# Exploring a minibinder for a PTS EIIB protein

The target is a PTS EIIB type-3 domain-containing protein from Bacillota.

Target sequence (possibly a single domain): MAQLKIALFCSGGMSSSLAGANMQKVFDKEGKDVQVDAYDLGMVDEVGDEVDVIMLAPQISWDYDAVKKSFPDKKVIKLTMQEFGSMSGQVLIDRLTKEGIEYE

Starting binder sequence: SLYNALFEVLFVVYNKKTGNVLFFETYLIRGKELRERVEREISLHEKMILSEIKDNEEEGDTALVEELKNAGILVFIRRIN

All structures and effects described here are computed predictions, assessed at the binding interface, rather than measurements.

## 1. E59A

What does E59A do, given that the binder's E59, in helix 1, has no lasting contact with the target?

Result: The mutant ranks about the same, and the starting design stays the running best. A59 makes no lasting contact either, which probably explains the tolerance. Binder H45 loses its packing against target Q59 at no apparent cost.

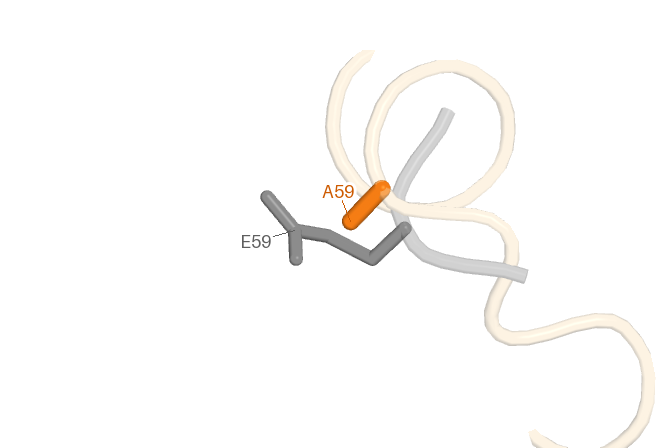
The E59A site, with the old side chain gray and the new one orange; target residues, blue in close-ups, are too distant to appear here. In every panel, a dashed line is a polar contact in that particular model; the discussion ignores those that don't recur across predictions.

## 2. F23N+L68F

Binder F23, in strand 2, lies against target P58, Q59, M81, F84 and G85, while binder L68, in helix 2, also touches M81. How does F23N+L68F fare?

Result: The predicted effect is strongly negative, and neither change is kept. No reliable binding arrangement emerges. A small, polar asparagine probably covers this largely nonpolar patch poorly, though the two changes cannot be judged separately.

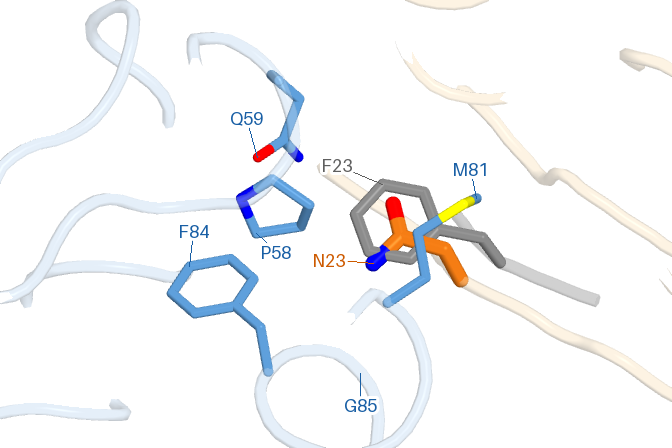
F23N beside target P58, Q59, M81, F84 and G85.

## 3. E25V+E52P

In binder strand 2, E25 touches target G13 and S15 and hydrogen-bonds to S15, Q59 and the backbone of M14 and S15. In binder helix 1, E52 rests on target T80 and M81 and hydrogen-bonds to the M81 backbone. What follows from E25V+E52P?

Result: The mutant ranks far lower and is set aside, its placement on the target uncertain. Valine has no side-chain hydrogen-bonding groups and proline tends to disrupt helices, so either change could be responsible.

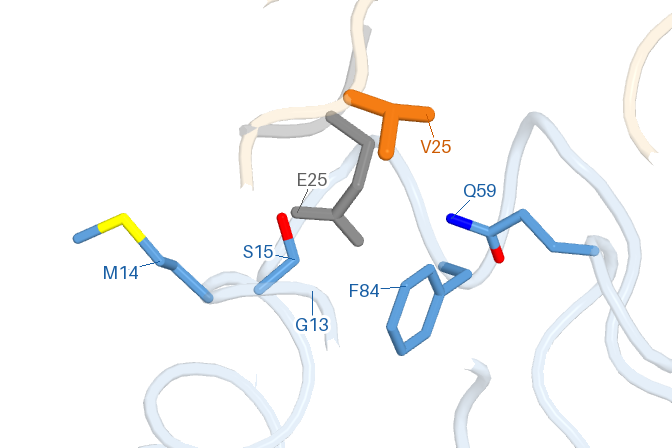
E25V, overlaid on the earlier design's pose, with target G13, M14, S15, Q59 and F84.

## 4. E52L

What happens when E52L alone replaces the binder glutamate that touches target T80 and M81 and bonds to the M81 backbone?

Result: The change is expected to reduce affinity, so E52 stays. The modelled complex is too uncertain to supply new contacts. Leucine might still pack here, but its side chain cannot make the hydrogen bond, a plausible reason for the loss.

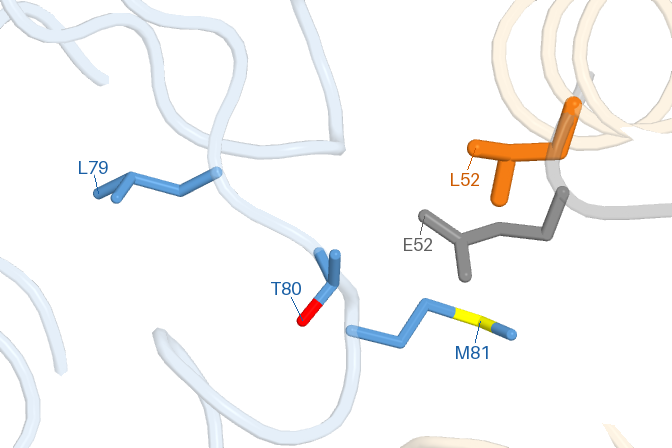
E52L near target L79, T80 and M81.

## 5. M48L

Binder M48, in helix 1, nestles against target P58, Q59 and M81. How does M48L compare with the running best?

Result: By the model, this mutant is far less likely to bind, and it is dropped. It has no well-defined bound position. Both residues are hydrophobic and similar in size, which suggests that shape matters: flexible, unbranched methionine may fit where leucine cannot.

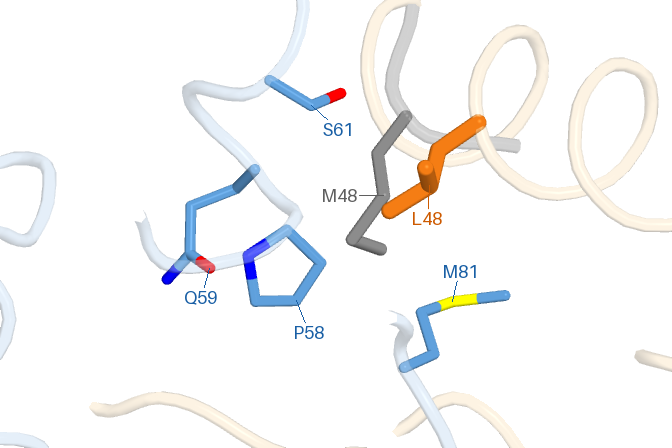
M48L with target P58, Q59, S61 and M81.

## 6. M48R

M48R puts a long, positively charged side chain where the binder's methionine meets target P58, Q59 and M81. What is the effect?

Result: Affinity is expected to fall sharply, and M48 is retained. The prediction does not settle on a complex. Arginine is flexible, but burying its charge beside proline and methionine is probably costly.

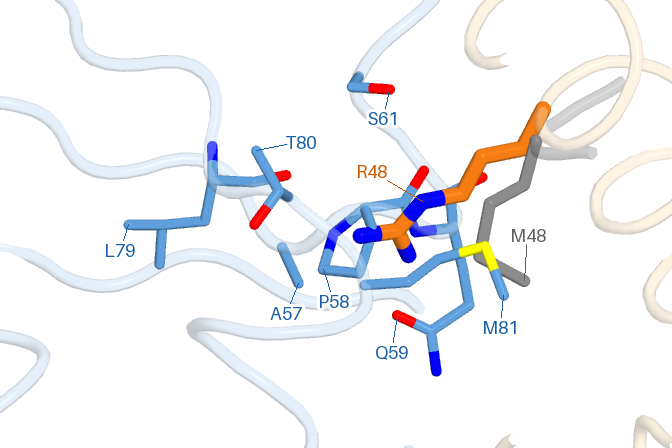
M48R, superimposed on the earlier design's pose, among target residues including P58, Q59 and M81.

## 7. Y27K

Binder Y27, in strand 2, hydrogen-bonds to target S11 and lies over G12 and G13 in the same target loop. Where does Y27K rank?

Result: It ranks lower and is not carried forward. Its contacts cannot be assigned reliably. Glycines leave the backbone accessible to a flat ring, and lysine probably makes a poorer cover for that surface.

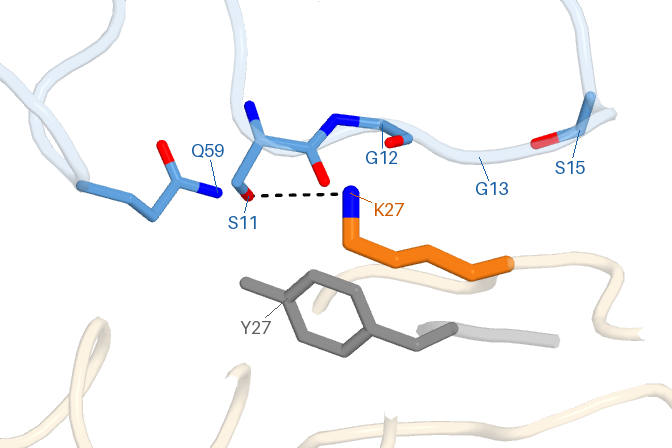
Y27K alongside target S11, G12, G13, S15 and Q59.

## 8. E52R

What comes of E52R, which reverses the charge of the binder residue touching target T80 and bonding to the M81 backbone?

Result: The predicted effect is large and negative, leaving the running best as it is. No dependable structure of the complex is obtained. Like leucine, arginine cannot replace glutamate as a hydrogen-bond acceptor, and its bulk or its charge near target K78 may add a further penalty.

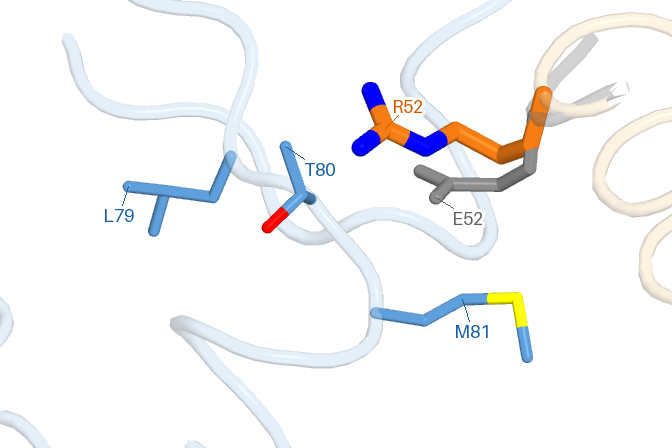
E52R, placed on the earlier design's pose, with target L79, T80 and M81.

## 9. Y27L

Y27L offers an aliphatic side chain in place of the binder ring that covers target G12 and G13 and bonds to S11. How does it do?

Result: The mutant is less likely to bind, by the model, so Y27 remains. How it would sit on the target is unclear. Hydrophobicity alone seems insufficient, as leucine has neither the flat face nor the hydroxyl of tyrosine.

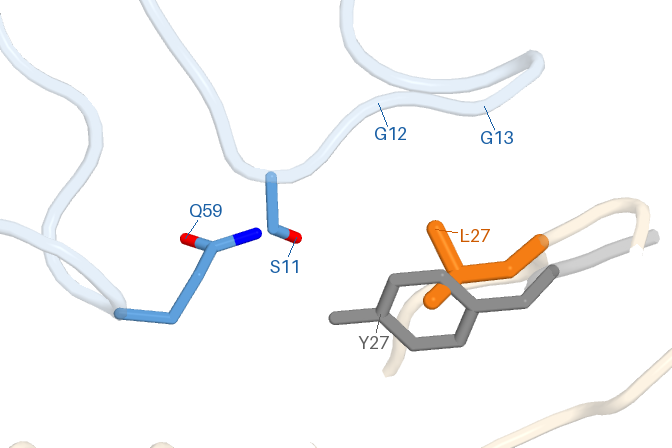
Y27L next to target S11, G12, G13 and Q59.

## 10. Y27I

What if Y27I replaces that same binder tyrosine, the partner of target S11, G12 and G13, with isoleucine?

Result: This mutant ranks far below the running best and is discarded, again without a trustworthy bound structure. Isoleucine generally suits strands, but that apparently cannot make up for the missing ring and hydroxyl.

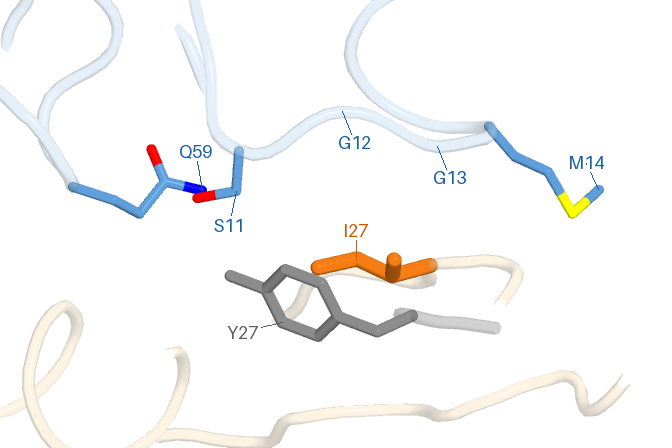
Y27I with target S11, G12, G13, M14 and Q59.

## 11. L64R

Binder L64, in helix 2, only grazes target Q82. What does L64R do to the prediction?

Result: The change is expected to enhance affinity, and the mutant becomes the running best. R64 lightly brushes target M81 and Q82. Elsewhere, binder E41 loses its hydrogen bond to target S11, and binder H45 and L68 stop packing against target Q59 and M81, respectively. Arginine may suit a polar edge better than leucine, but the contacts do not explain the gain.

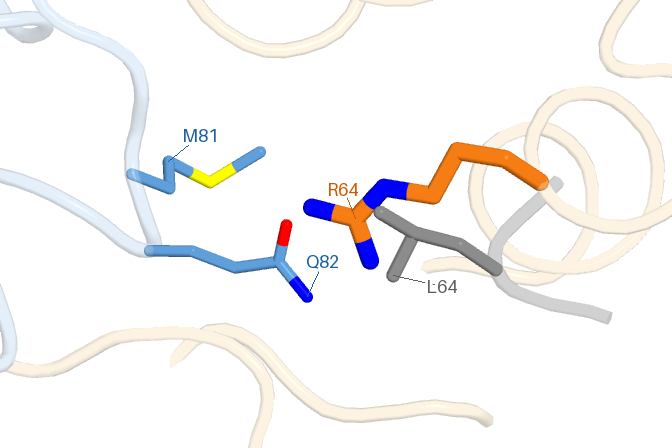
L64R near target M81 and Q82.

## 12. M48Y

With R64 in place, how does M48Y fare at the binder position that fits against target P58, Q59 and M81?

Result: The predicted effect is strongly negative, and the change is left behind. The binding geometry is unresolved. A rigid ring may be too bulky here, and together with leucine and arginine it points to a site that favors a slim, flexible, nonpolar side chain.

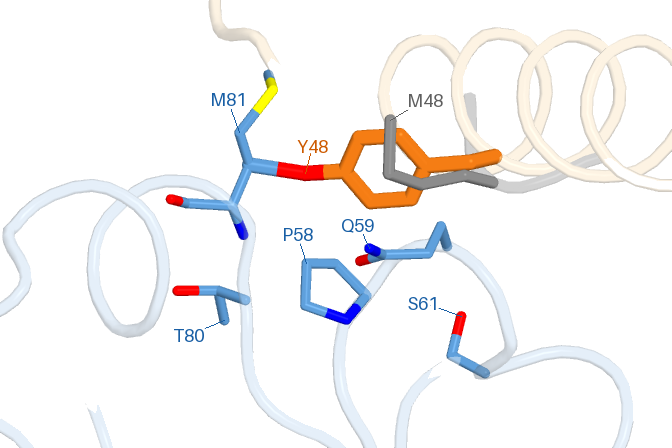
M48Y among target P58, Q59, S61, T80 and M81.

## 13. F23Y+E52K

Binder F23 covers target P58, Q59, M81, F84 and G85, and binder E52 engages target T80 and M81, including the M81 backbone. What is the outcome of F23Y+E52K?

Result: The pair is expected to reduce affinity greatly and is not adopted. No convincing complex is predicted. E52K resembles the unfavorable E52R and might account for the drop, so the effect of the added hydroxyl at position 23 remains unknown.

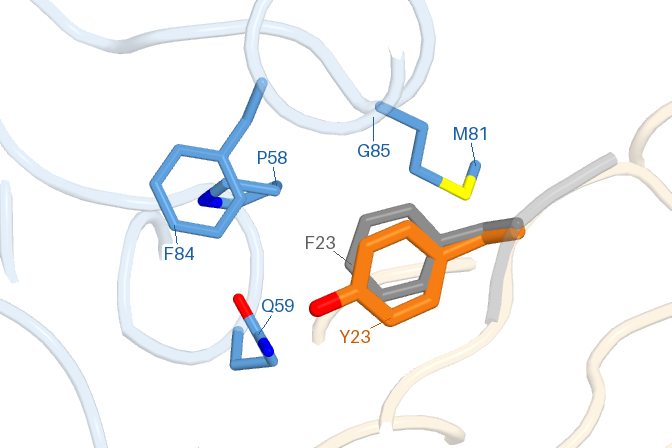
F23Y, overlaid on the earlier design's pose, with target P58, Q59, M81, F84 and G85.

## 14. L44D

Binder L44, in helix 1, leans on target W62. What happens when L44D makes this side chain small and acidic?

Result: The mutant ranks higher, and D44 joins R64 in the running best. Aspartate still touches target W62, binder Y27 gains packing against target S11, and binder H45 regains its contact with target Q59. The smaller residue may let its neighbors settle closer to the target; no new salt bridge appears.

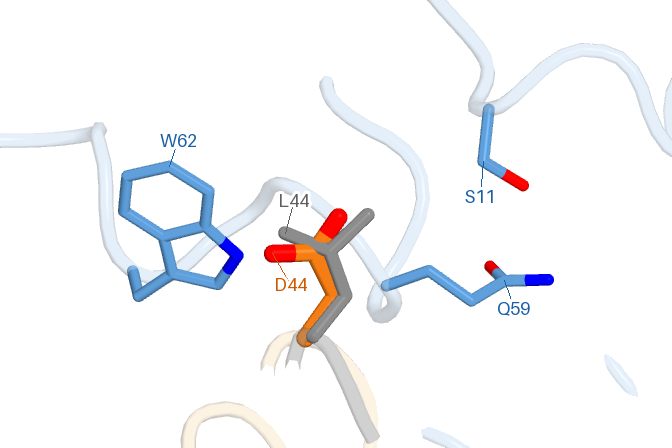
L44D beside target S11, Q59 and W62.

## 15. E41H+N56K

In binder helix 1, E41 now only skims target S11, and N56 has no persistent target contact. How does E41H+N56K compare?

Result: By the model, the mutant is more likely to bind, and both changes enter the running best. H41 remains in faint contact with target S11, K56 just reaches target T80, and binder R37 loses its hydrogen bond to the S11 backbone. These contacts offer no clear explanation, and neither change can be credited alone.

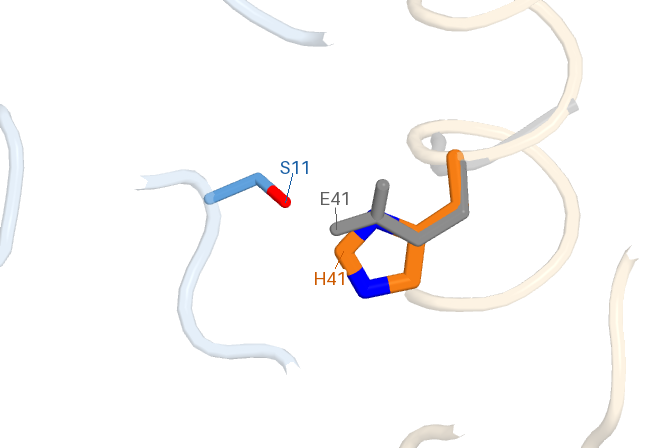
E41H with target S11.

## 16. Y27M

Binder Y27 now lies against target S11, G12 and G13 while hydrogen-bonding to S11. What does Y27M bring?

Result: The mutant ranks far lower, so tyrosine is kept. M27 packs only against target G13. Binder E25 also loses its G13 contact and its bonds to the backbone of target M14 and S15, although binder L68 again touches target M81. Tyrosine thus seems both to cover the loop and to help hold E25 in position, which would fit the losses with every replacement tried.

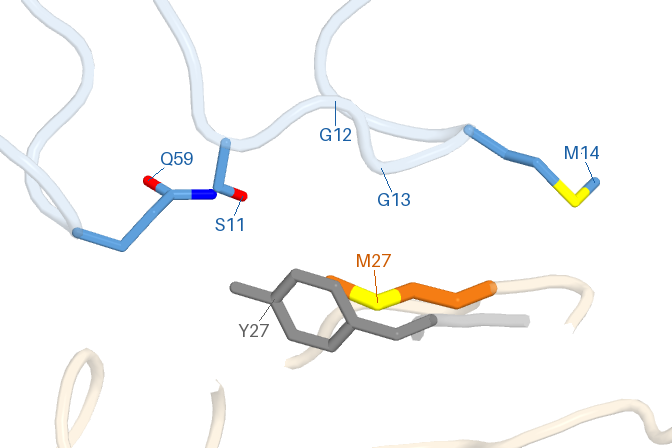
Y27M near target S11, G12, G13, M14 and Q59.

## 17. E25H

Binder E25 touches target G13 and S15 and hydrogen-bonds to S15, Q59 and the backbone of M14 and S15. What is the effect of E25H?

Result: A large reduction in affinity is expected, and the running best stands. H25 hydrogen-bonds to target Q59 and the G12 backbone and packs against target S15, S16 and F84, but the bonds to M14 and S15 are gone. Binder Y27 loses its packing against target S11, and binder S51 its hydrogen bond to target K78, while binder L68 regains target M81. A carboxylate probably suits the loop's backbone NH groups in a way histidine cannot match.

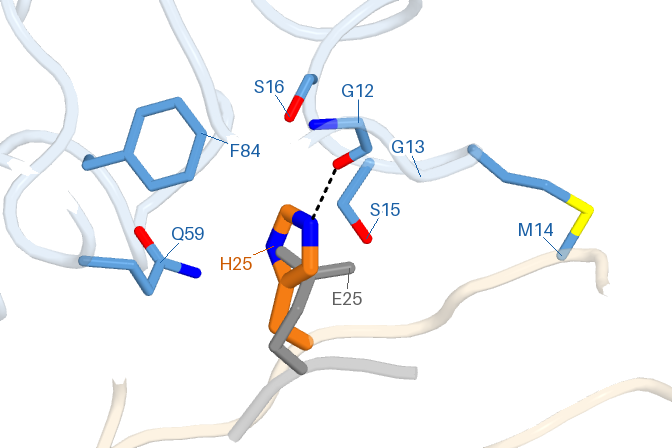
E25H with target G12, G13, M14, S15, S16, Q59 and F84.

## The overall best design

The best design carries E41H+L44D+N56K+L64R. It ranks far higher than the starting design, and its interface is predicted with confidence.

Final binder sequence: SLYNALFEVLFVVYNKKTGNVLFFETYLIRGKELRERVERHISDHEKMILSEIKDKEEEGDTARVEELKNAGILVFIRRIN

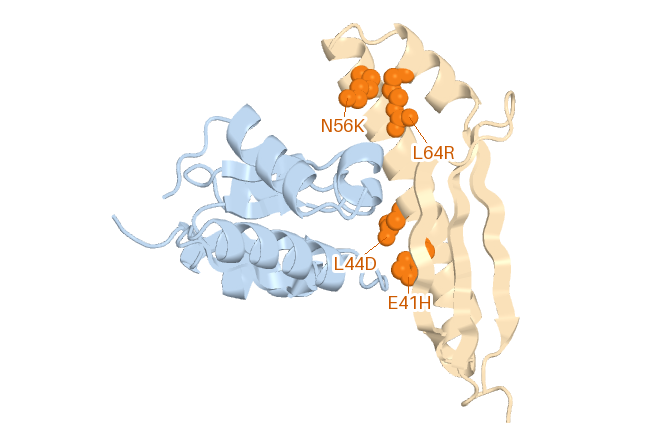
The whole final complex, with the target pale blue, the binder pale orange and side chains that differ from the start as orange spheres.

## What this target wants from a binder

The predictions favor a binder strand laid along target residues S11 to S15. Binder T26 pairs backbone to backbone with target M14, which binder L28 also touches. Position 25 favors glutamate, whose carboxylate can accept hydrogen bonds from the target backbone. Position 27 favors tyrosine, with a ring for the target's glycines and a hydroxyl for S11.

Around target P58, Q59 and M81, the favored binder has an aromatic F23 and a flexible, nonpolar M48. The case for F23 rests mainly on its contacts, since it is never changed alone. Binder E52 bonds to the target's M81 backbone, while binder S51 and D55 meet target K78 through a hydrogen bond and a salt bridge.

The predicted gains come from polar or charged residues around this core: binder D44 beside target W62, binder R64, which ends up packed against target Q82, and the binder pair H41 and K56.

The predictions argue against histidine at binder position 25; lysine, leucine, isoleucine or methionine at 27; leucine, arginine or tyrosine at 48; and leucine or arginine at 52. They favor preserving shape and hydrogen bonding at these central positions, where even the conservative M48L is expected to cost much affinity.